# Editing a minibinder against 3-hydroxyacyl-ACP dehydratase

The target is 3-hydroxyacyl-ACP dehydratase from an unclassified Flavihumibacter.

Target sequence: MTLLINEQLETILPQRTPFVMIDALVADDPVQTETAFTILPENILIRDGKATPALLIENIAQTAAAGAGYKALQGNGPVLVGFIGAIKNLEIHALPEAGTRLKTITRQVNTVFNVSIVEGYVYQNDQLLASCEMKIFLQEPQS

Starting binder sequence: NLKIKFDLEFDPKADDDEDFKDKIIKAVSKAIDKGYKKDKKKADALKKGLIYLAKNFDKLMDKEDFDNIVDYVVKEYKLSDQDVQMLIIFILPV

The two are predicted to dock like this:
């Protein structure tokens, strides 16, 4: 069921402690990626016992990155590093407390040169917490 | 609720010898100037906060240092907590 968990994610993500905002890659297909994440009380993007908007945004971005990294690994290609270049139509309906387990889905909308455009959706118990469209600039590896 | 005003523009032809981190900082600074054209004081505060965060990037790796840096930038440059965390997000790799 789950494809990769915890430290296994280091094979497909450039993030390391303390900025990792996913803990499982649940599913990945050509256009959609699903992750899960338990928000620990000591998470760096928690303020006053609640996730910040930054945590949710990073969670979406890292879900997209995990899907891209997993596809690269399966194709024996390099794992690229990305940067958030734009966030559009951001809606945050609630900020979850520490201890919450998130389910996040990204859908690949388009890729134009080195820019990936995705839609992201964050859920708690099937209730939508946040959504946005995101542009991610991909950095090609140099050897 | 949360309003994101930044849409980064990278010049694909200007990506030659410059350090990639400096390219990100320049792109964010340019977006700040564009987004806050009619509020120079806010734009200047955001750019000063950005420079401070970039100079102290290594310290963002520890929770206590992270919280202290956020609180410092909020107080010193009169930015909101949300402003500071958004600056951090745009300079972090994904």
């Amino acid at each position: 069921m789950t494809l990769l968990i915890n430290e296994q994610l280091e094979t497909i993500l450039p993030q390391r402690t303390p900025f990792v905002m996913i803990d499982a890659l649940v599913a990945d297909d050509p256009v959609q990626t699903e992750t899960a994440f338990t928000i620990l009380p000591e998470n760096i993007l928690i303020r006053d016992g609640k996730a910040t908007p930054a945590l949710l945004i990073e969670n979406i971005a890292q879900t997209a990155a995990a899907g891209a990294g997993y596809k690269a690994l399966q194709g024996n290609g390099p794992v690229l590093v990305g940067f958030i270049g734009a966030i559009k139509n951001l809606e945050i309906h609630a900020l979850p407390e520490a201890g919450t387990r998130l389910k996040t889905i990204t859908r690949q909308v388009n890729t134009v040169f080195n820019v990936s455009i995705v839609e992201g959706y964050v859920y708690q118990n099937d209730q939508l917490l946040a959504s946005c469209e995101m542009k991610i600039f991909l950095q090609e590896p140099q050897s | 609720n949360l309003k994101i005003k930044f849409d980064l523009e990278f010049d694909p032809k200007a990506d030659d010898d410059e350090d990639f981190k400096d390219k990100i900082i320049k792109a964010v600074s340019k977006a700040i100037d564009k987004g806050y054209k009619k509020d120079k004081k806010k734009a200047d505060a955001l750019k000063k906060g950005l420079i401070y965060l970039a100079k102290n990037f290594d310290k963002l790796m520890d929770k206590e240092d992270f919280d202290n840096i956020v609180d410092y930038v909020v107080k010193e440059y009169k930015l909101s907590d949300q402003d500071v965390q958004m600056l951090i997000i745009f300079i972090l790799p994904v």

Every structure and every effect on binding here is a computed prediction, not a measurement.

1. Problem: Is the L8Q/V70M/I91M variant predicted to strengthen or weaken binding to the target? Solution: Predicted to weaken it, so the starting design remains the incumbent, the best so far. Binder L8 lies against target G85 and shares a backbone hydrogen bond with it, whereas Q8 only grazes it. Binder D7 also loses target A86 and K135. Binder positions 70 and 91 hardly touch the target before or after, so a loosened strand is a plausible cause, though no edit is isolated.

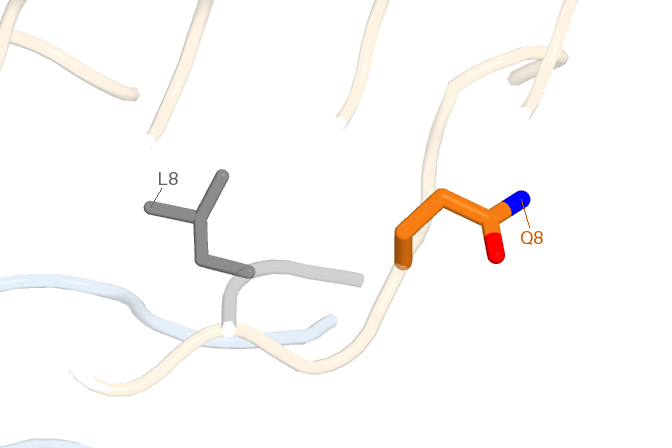
L8Q, with the old binder overlaid on the new pose and no target residue near enough to draw; close-ups show old side chains in gray, new ones in orange and target residues in blue. These views use one predicted model apiece and draw its polar contacts as dashes; some don't hold up in repeat predictions, and the text doesn't count them.

2. Problem: Briefly, what does L60F/K63F/F66Q/P93M do to predicted binding? Solution: Impairs it severely, leaving no reliable placement for the binder. In the incumbent, K63 hydrogen-bonds to the backbone of target I44 and I46, F66 covers target F19, I44 and L45, and P93 rests on target F83, while L60 is peripheral. Losing a hydrogen-bond donor and putting a polar group on a greasy patch could both hurt, but the blame cannot be divided.

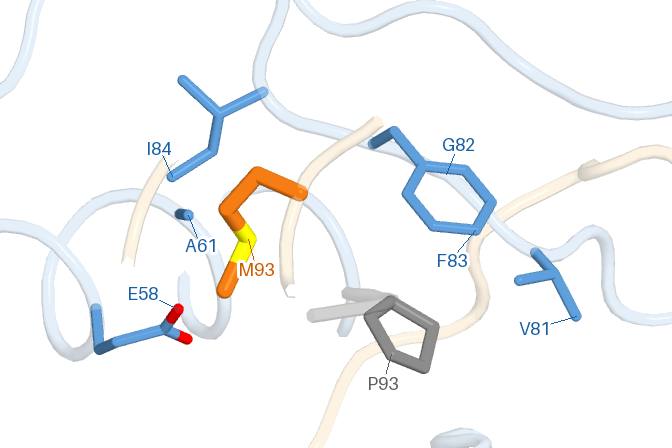
P93M, overlaid on the earlier pose, near target E58, A61, F83 and I84.

3. Problem: Quick sanity check on D7L/D81S/I89Y/V94N: predicted gain, loss, or wash? Solution: A large loss, with no trustworthy pose. The edits remove the salt bridges from binder D7 to target K88 and K135 and from binder D81 to target R47. They also replace binder I89, which sits on target A54 and I57, and V94, which nestles among target A61, Q62, G82 and I84. Those two snug sites may resent a bulky tyrosine and a polar asparagine.

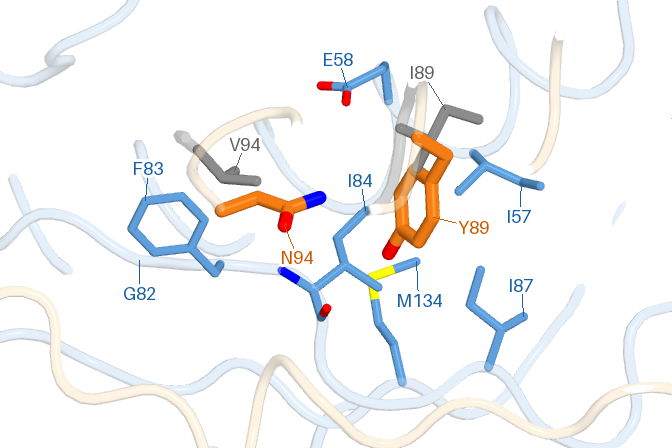
V94N and I89Y, overlaid on the earlier pose, near target I57, E58, G82 and I84.

4. Problem: Is F66M/D81L/Q85H predicted to strengthen or weaken binding? Solution: Neither; predicted binding stays about the same, and the incumbent stands. Binder M66 keeps target I44 but gives up F19 and L45. Binder L81 leans on target R47 without a salt bridge, and binder H85 touches target T52 without the old hydrogen bond. Target K135 switches partners from binder D7 to E9. The lost contacts appear either dispensable or compensated.

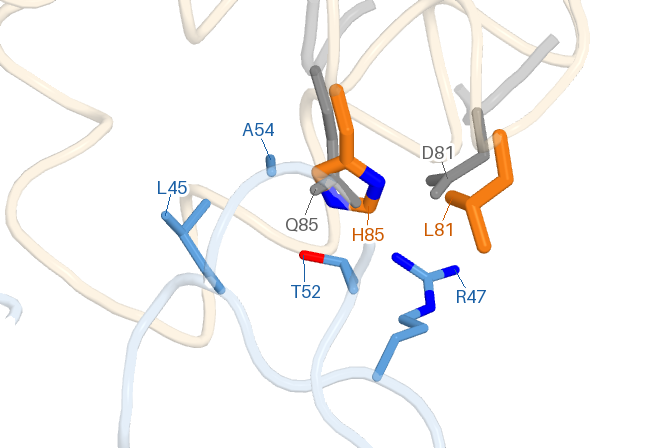
Q85H and D81L beside target L45, R47, T52 and A54.

5. Problem: Briefly, L2V/D81L/I89Y/I91F and predicted binding? Solution: Impairs it greatly, and the binder finds no dependable position. Valine shortens binder L2, which reaches target P53, L90 and I92, while phenylalanine enlarges binder I91, at the fringe of target F83. D81L has already appeared in a neutral variant, whereas I89Y recurs from a collapsed one. Crowding at target A54 and I57 is therefore a suspect, though an unproven one.

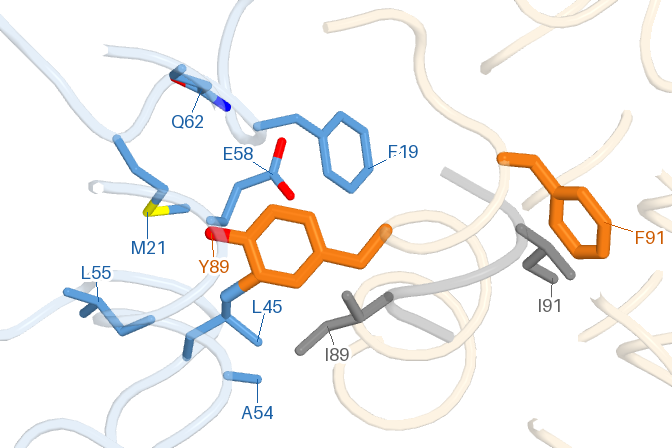
I89Y and I91F with target F19, L45, A54 and E58.

6. Problem: Quick sanity check on I89T/F90L/P93I: predicted gain, loss, or wash? Solution: A heavy loss, with no credible bound arrangement. Binder I89 and F90, on the fourth helix, together cover target A54, I57, I84 and I87, and P93 follows them onto target F83. Threonine and leucine offer less nonpolar surface, and removing proline frees the backbone. Any of these changes could undo the fit.

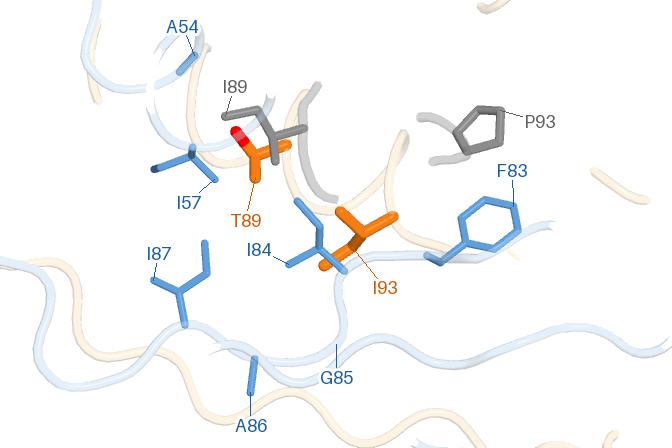
I89T and P93I, overlaid on the earlier pose, near target A54, I57, F83 and I84.

7. Problem: Is D81N predicted to strengthen or weaken binding? Solution: Neither; predicted binding holds roughly level, and the edit is not kept. Binder N81 still touches target R47, but a neutral amide cannot form a salt bridge, and binder D67 loses its own bridge to that arginine. Charge pairing here seems to contribute little, consistent with variant 4.

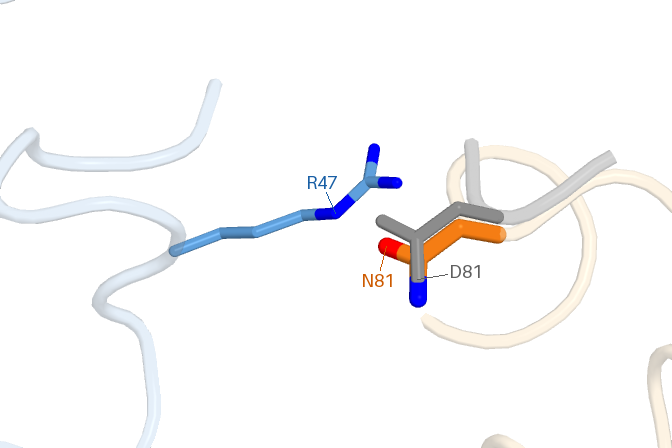
D81N beside target R47.

8. Problem: Briefly, M61Q/F66L/I89W and predicted binding? Solution: Impairs it sharply. Binder W89 keeps target A54 and I57 and extends to I84 and I87. However, binder M61 and F66 both touch target F19, and neither replacement does. The binder's N-terminus also rearranges, gaining target E91 and H93 but losing P53. Uncovering F19 or overfilling position 89 may outweigh the added contacts.

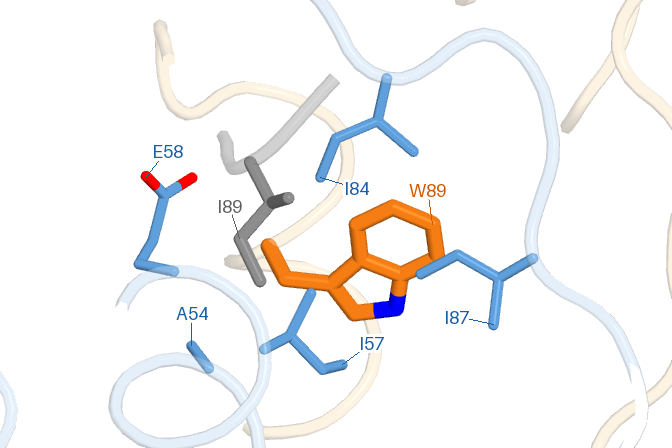
I89W among target A54, I57, E58, I84 and I87.

9. Problem: Quick sanity check on D7N: predicted gain, loss, or wash? Solution: A gain, and this variant becomes the incumbent. Binder D7 touches target A86 and pairs with K88 and K135, yet N7 has no lasting partner, and binder L8 lets go of target G85. The pose shifts, bringing binder L60 onto target F19, binder Q85 onto target L45 and binder M86 onto target A54. The salt bridges may have been holding the binder in a less favorable position.

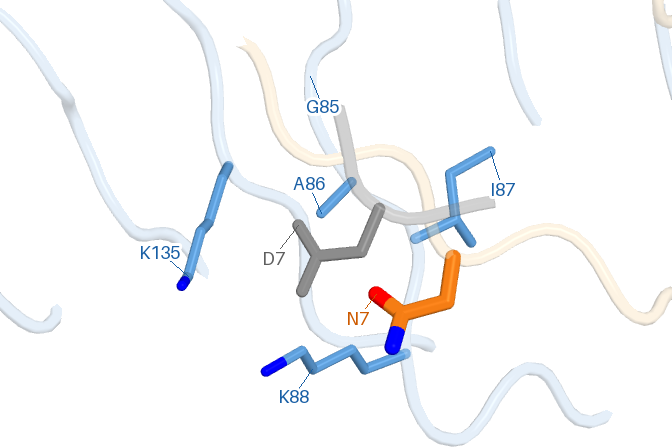
D7N near target G85, A86, I87, K88 and K135.

10. Problem: Is P93K predicted to strengthen or weaken binding? Solution: Predicted to weaken it. Binder K93 preserves the backbone hydrogen bond to target Q15 but lies against target V81 instead of F83. The new contacts with target F19, L45 and A54 from variant 9 also disappear. Proline's compact, rigid ring probably suits the aromatic face of F83 better than a flexible, charged chain does.

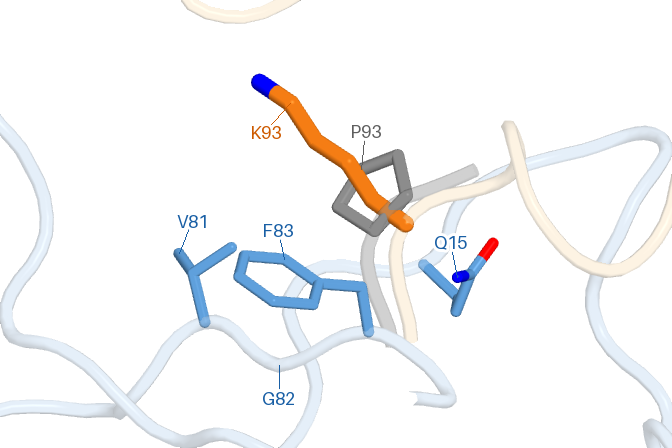
P93K near target Q15, V81, G82 and F83.

11. Problem: Briefly, F20L and predicted binding? Solution: Impairs it drastically. Binder F20, on the first helix, presses against target F83 and Q139, which leucine only brushes. Contacts with target L45 and A54 slip too. Since this edit comes alone, it is good evidence that the site calls for the reach and broad face of an aromatic ring.

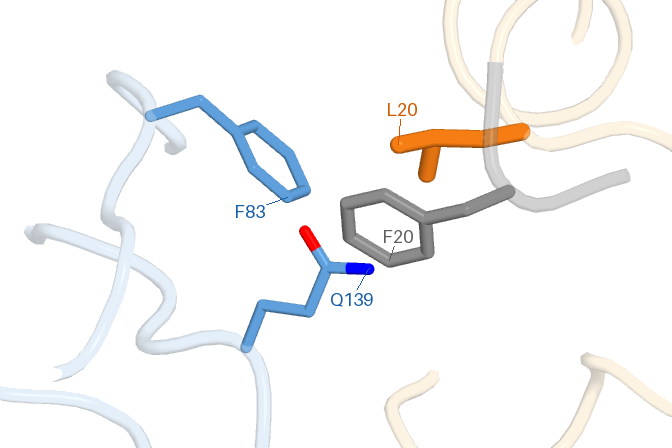
F20L beside target F83 and Q139.

12. Problem: Quick sanity check on K3V/F10L/P12L/Q85L: predicted gain, loss, or wash? Solution: A gain, and all four edits join the incumbent. Binder L10 leaves target F137 and forms a backbone hydrogen bond with target G85, while L12 covers F137 as proline did. Binder V3 remains marginal, but its neighbors I4 and F6 gain backbone bonds to target I92 and L90. On the fourth helix, binder L85 gives up a hydrogen bond to target T52 and lies across L45, R47 and T52. Better strand pairing is a likely benefit, though no single edit can claim it.

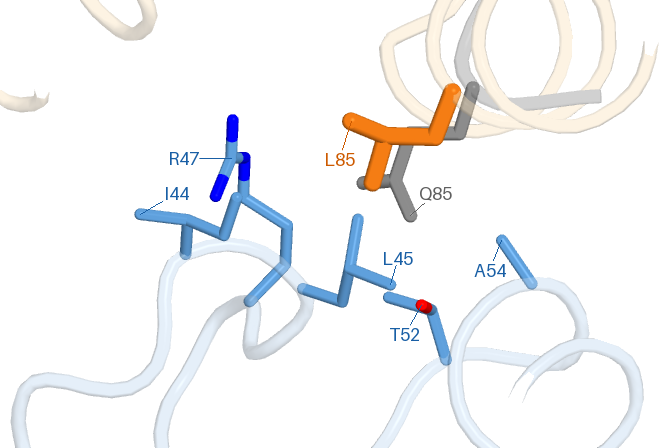
Q85L among target I44, L45, R47, T52 and A54.

13. Problem: Is N7D/L10F/L12P/Q82I predicted to strengthen or weaken binding? Solution: Predicted to weaken it. In the incumbent, N7 now hydrogen-bonds to the backbone of target N89; aspartate, lacking a side-chain donor, loses that bond. Binder F10 returns from target G85 to F137, P12 drifts clear, and position 82 moves from target P53 to T52. The backbone bonds to target L90 and I92 vanish as well, suggesting that these edits together unzip the paired strand.

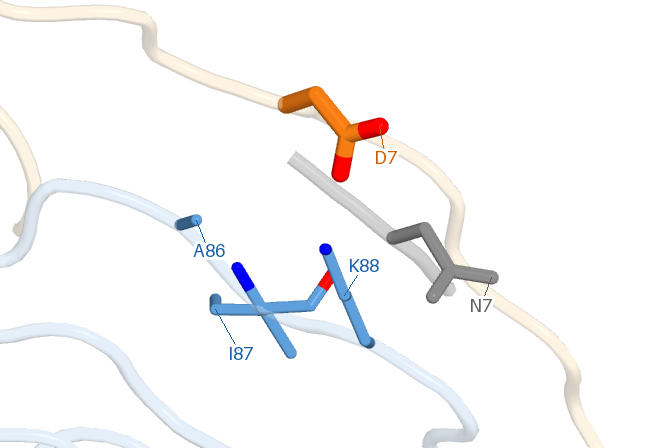
N7D, with the old binder overlaid on the new pose, near target A86, I87 and K88.

14. Problem: Briefly, L2P/I4F/Q82N and predicted binding? Solution: Improves it, and all three edits are carried forward. Binder F4 retains the backbone bond to target I92 and, where isoleucine touched L95, sets its ring against target P53, L90 and I92. Binder P2 moves from target L95 to E91, N82 stays on target P53, and E9 gains a salt bridge to target K88. Filling the nonpolar patch with phenylalanine is an appealing explanation, but it is not tested alone.

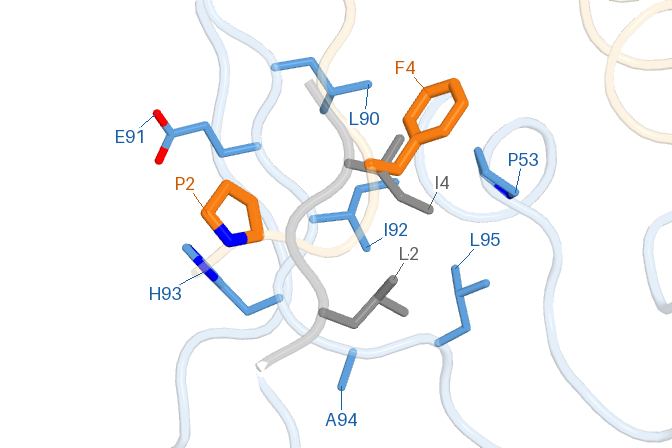
I4F and L2P near target P53, L90, E91, I92 and L95.

15. Problem: Quick sanity check on N7I/N82Q/V94L: predicted gain, loss, or wash? Solution: A loss. Binder I7 gives up asparagine's contact with target K88 and its bond to the N89 backbone, and Q82 only skims target P53. Binder L94 keeps its backbone bond to target G82 but trades I84 for F83 and I136. Binder P2 and V3 lose target E91 and I92, so a fraying strand may matter more than the extra bulk at position 94.

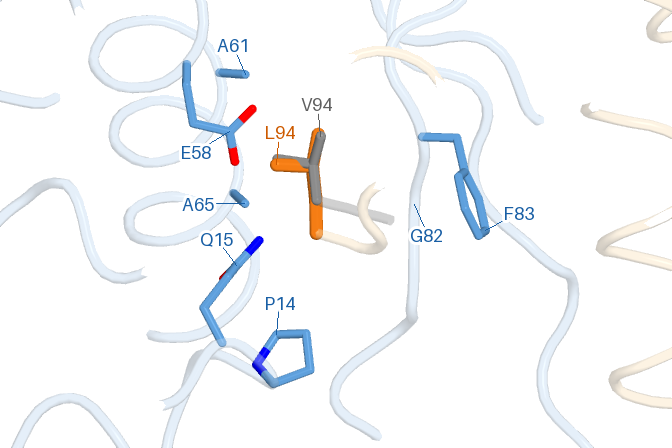
V94L among target Q15, A61, A65, G82 and F83.

16. Problem: Is D81E predicted to strengthen or weaken binding? Solution: Neither; predicted binding is about unchanged, and the incumbent stays. The longer acid preserves the contact and salt bridge with target R47, although binder L85 and M86 lose some nearby packing. Position 81 again looks tolerant.

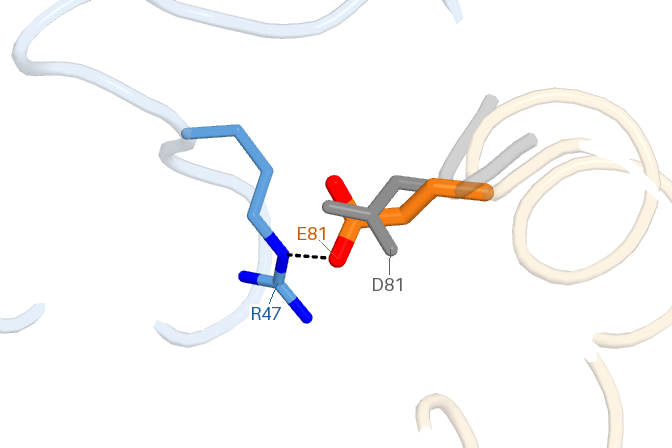
D81E beside target R47.

17. Problem: Briefly, F6Y/D11E/I89L and predicted binding? Solution: No appreciable effect, so the edits are not adopted. Binder Y6 reproduces phenylalanine's contacts with target I87 and L90, backbone bond included, and position 11 stays free of the target. Binder L89 meets target A54, I57 and E58 just as isoleucine does. These conservative swaps seem to preserve the shapes that matter.

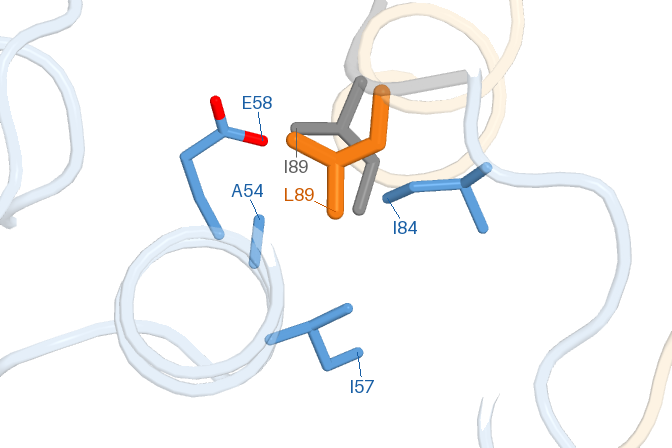
I89L among target A54, I57, E58 and I84.

The best design overall is variant 14, which carries L2P/K3V/I4F/D7N/F10L/P12L/Q82N/Q85L. It is predicted to bind far better than the starting design, with a confidently modelled interface.

Final binder sequence: NPVFKFNLELDLKADDDEDFKDKIIKAVSKAIDKGYKKDKKKADALKKGLIYLAKNFDKLMDKEDFDNIVDYVVKEYKLSDNDVLMLIIFILPV

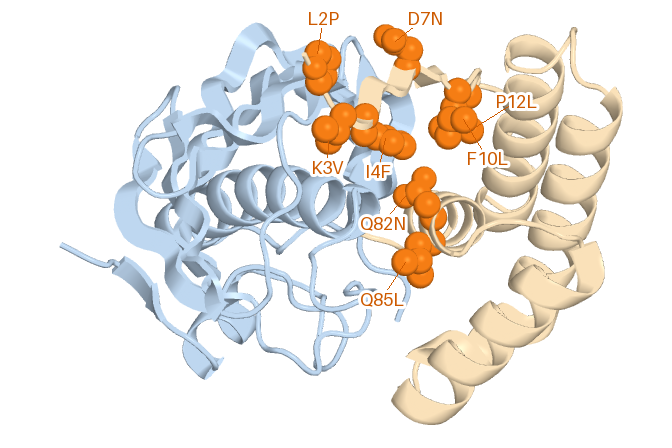
The final complex, with the target in pale blue, the binder in pale orange and side chains that differ from the start as orange spheres.

The predictions favor a binder whose N-terminal strand pairs backbone to backbone along target G85 to I92. Aromatic rings at binder positions 4 and 6 cover target P53, I87, L90 and I92, and leucines at 10 and 12 meet target G85 and F137, although these choices are assessed only in combinations. At position 7, asparagine is preferred to aspartate, despite the nearby target lysines.

Elsewhere, the predictions favor well-fitted nonpolar side chains. The clearest cases are binder F20 and P93 against target F83, where leucine at 20 and lysine at 93 are each unfavorable alone. The best design also keeps M61 and F66 on target F19, L85 across target L45 and T52, F90 on target I84 and I87, and V94 beside target A61 and G82. Position 89 accepts isoleucine or leucine; tyrosine, tryptophan and threonine appear only in much poorer variants with other edits, so they are best treated with caution. Charge at position 81 looks optional, and salt bridges should not be pursued at the expense of strand pairing or close nonpolar fit.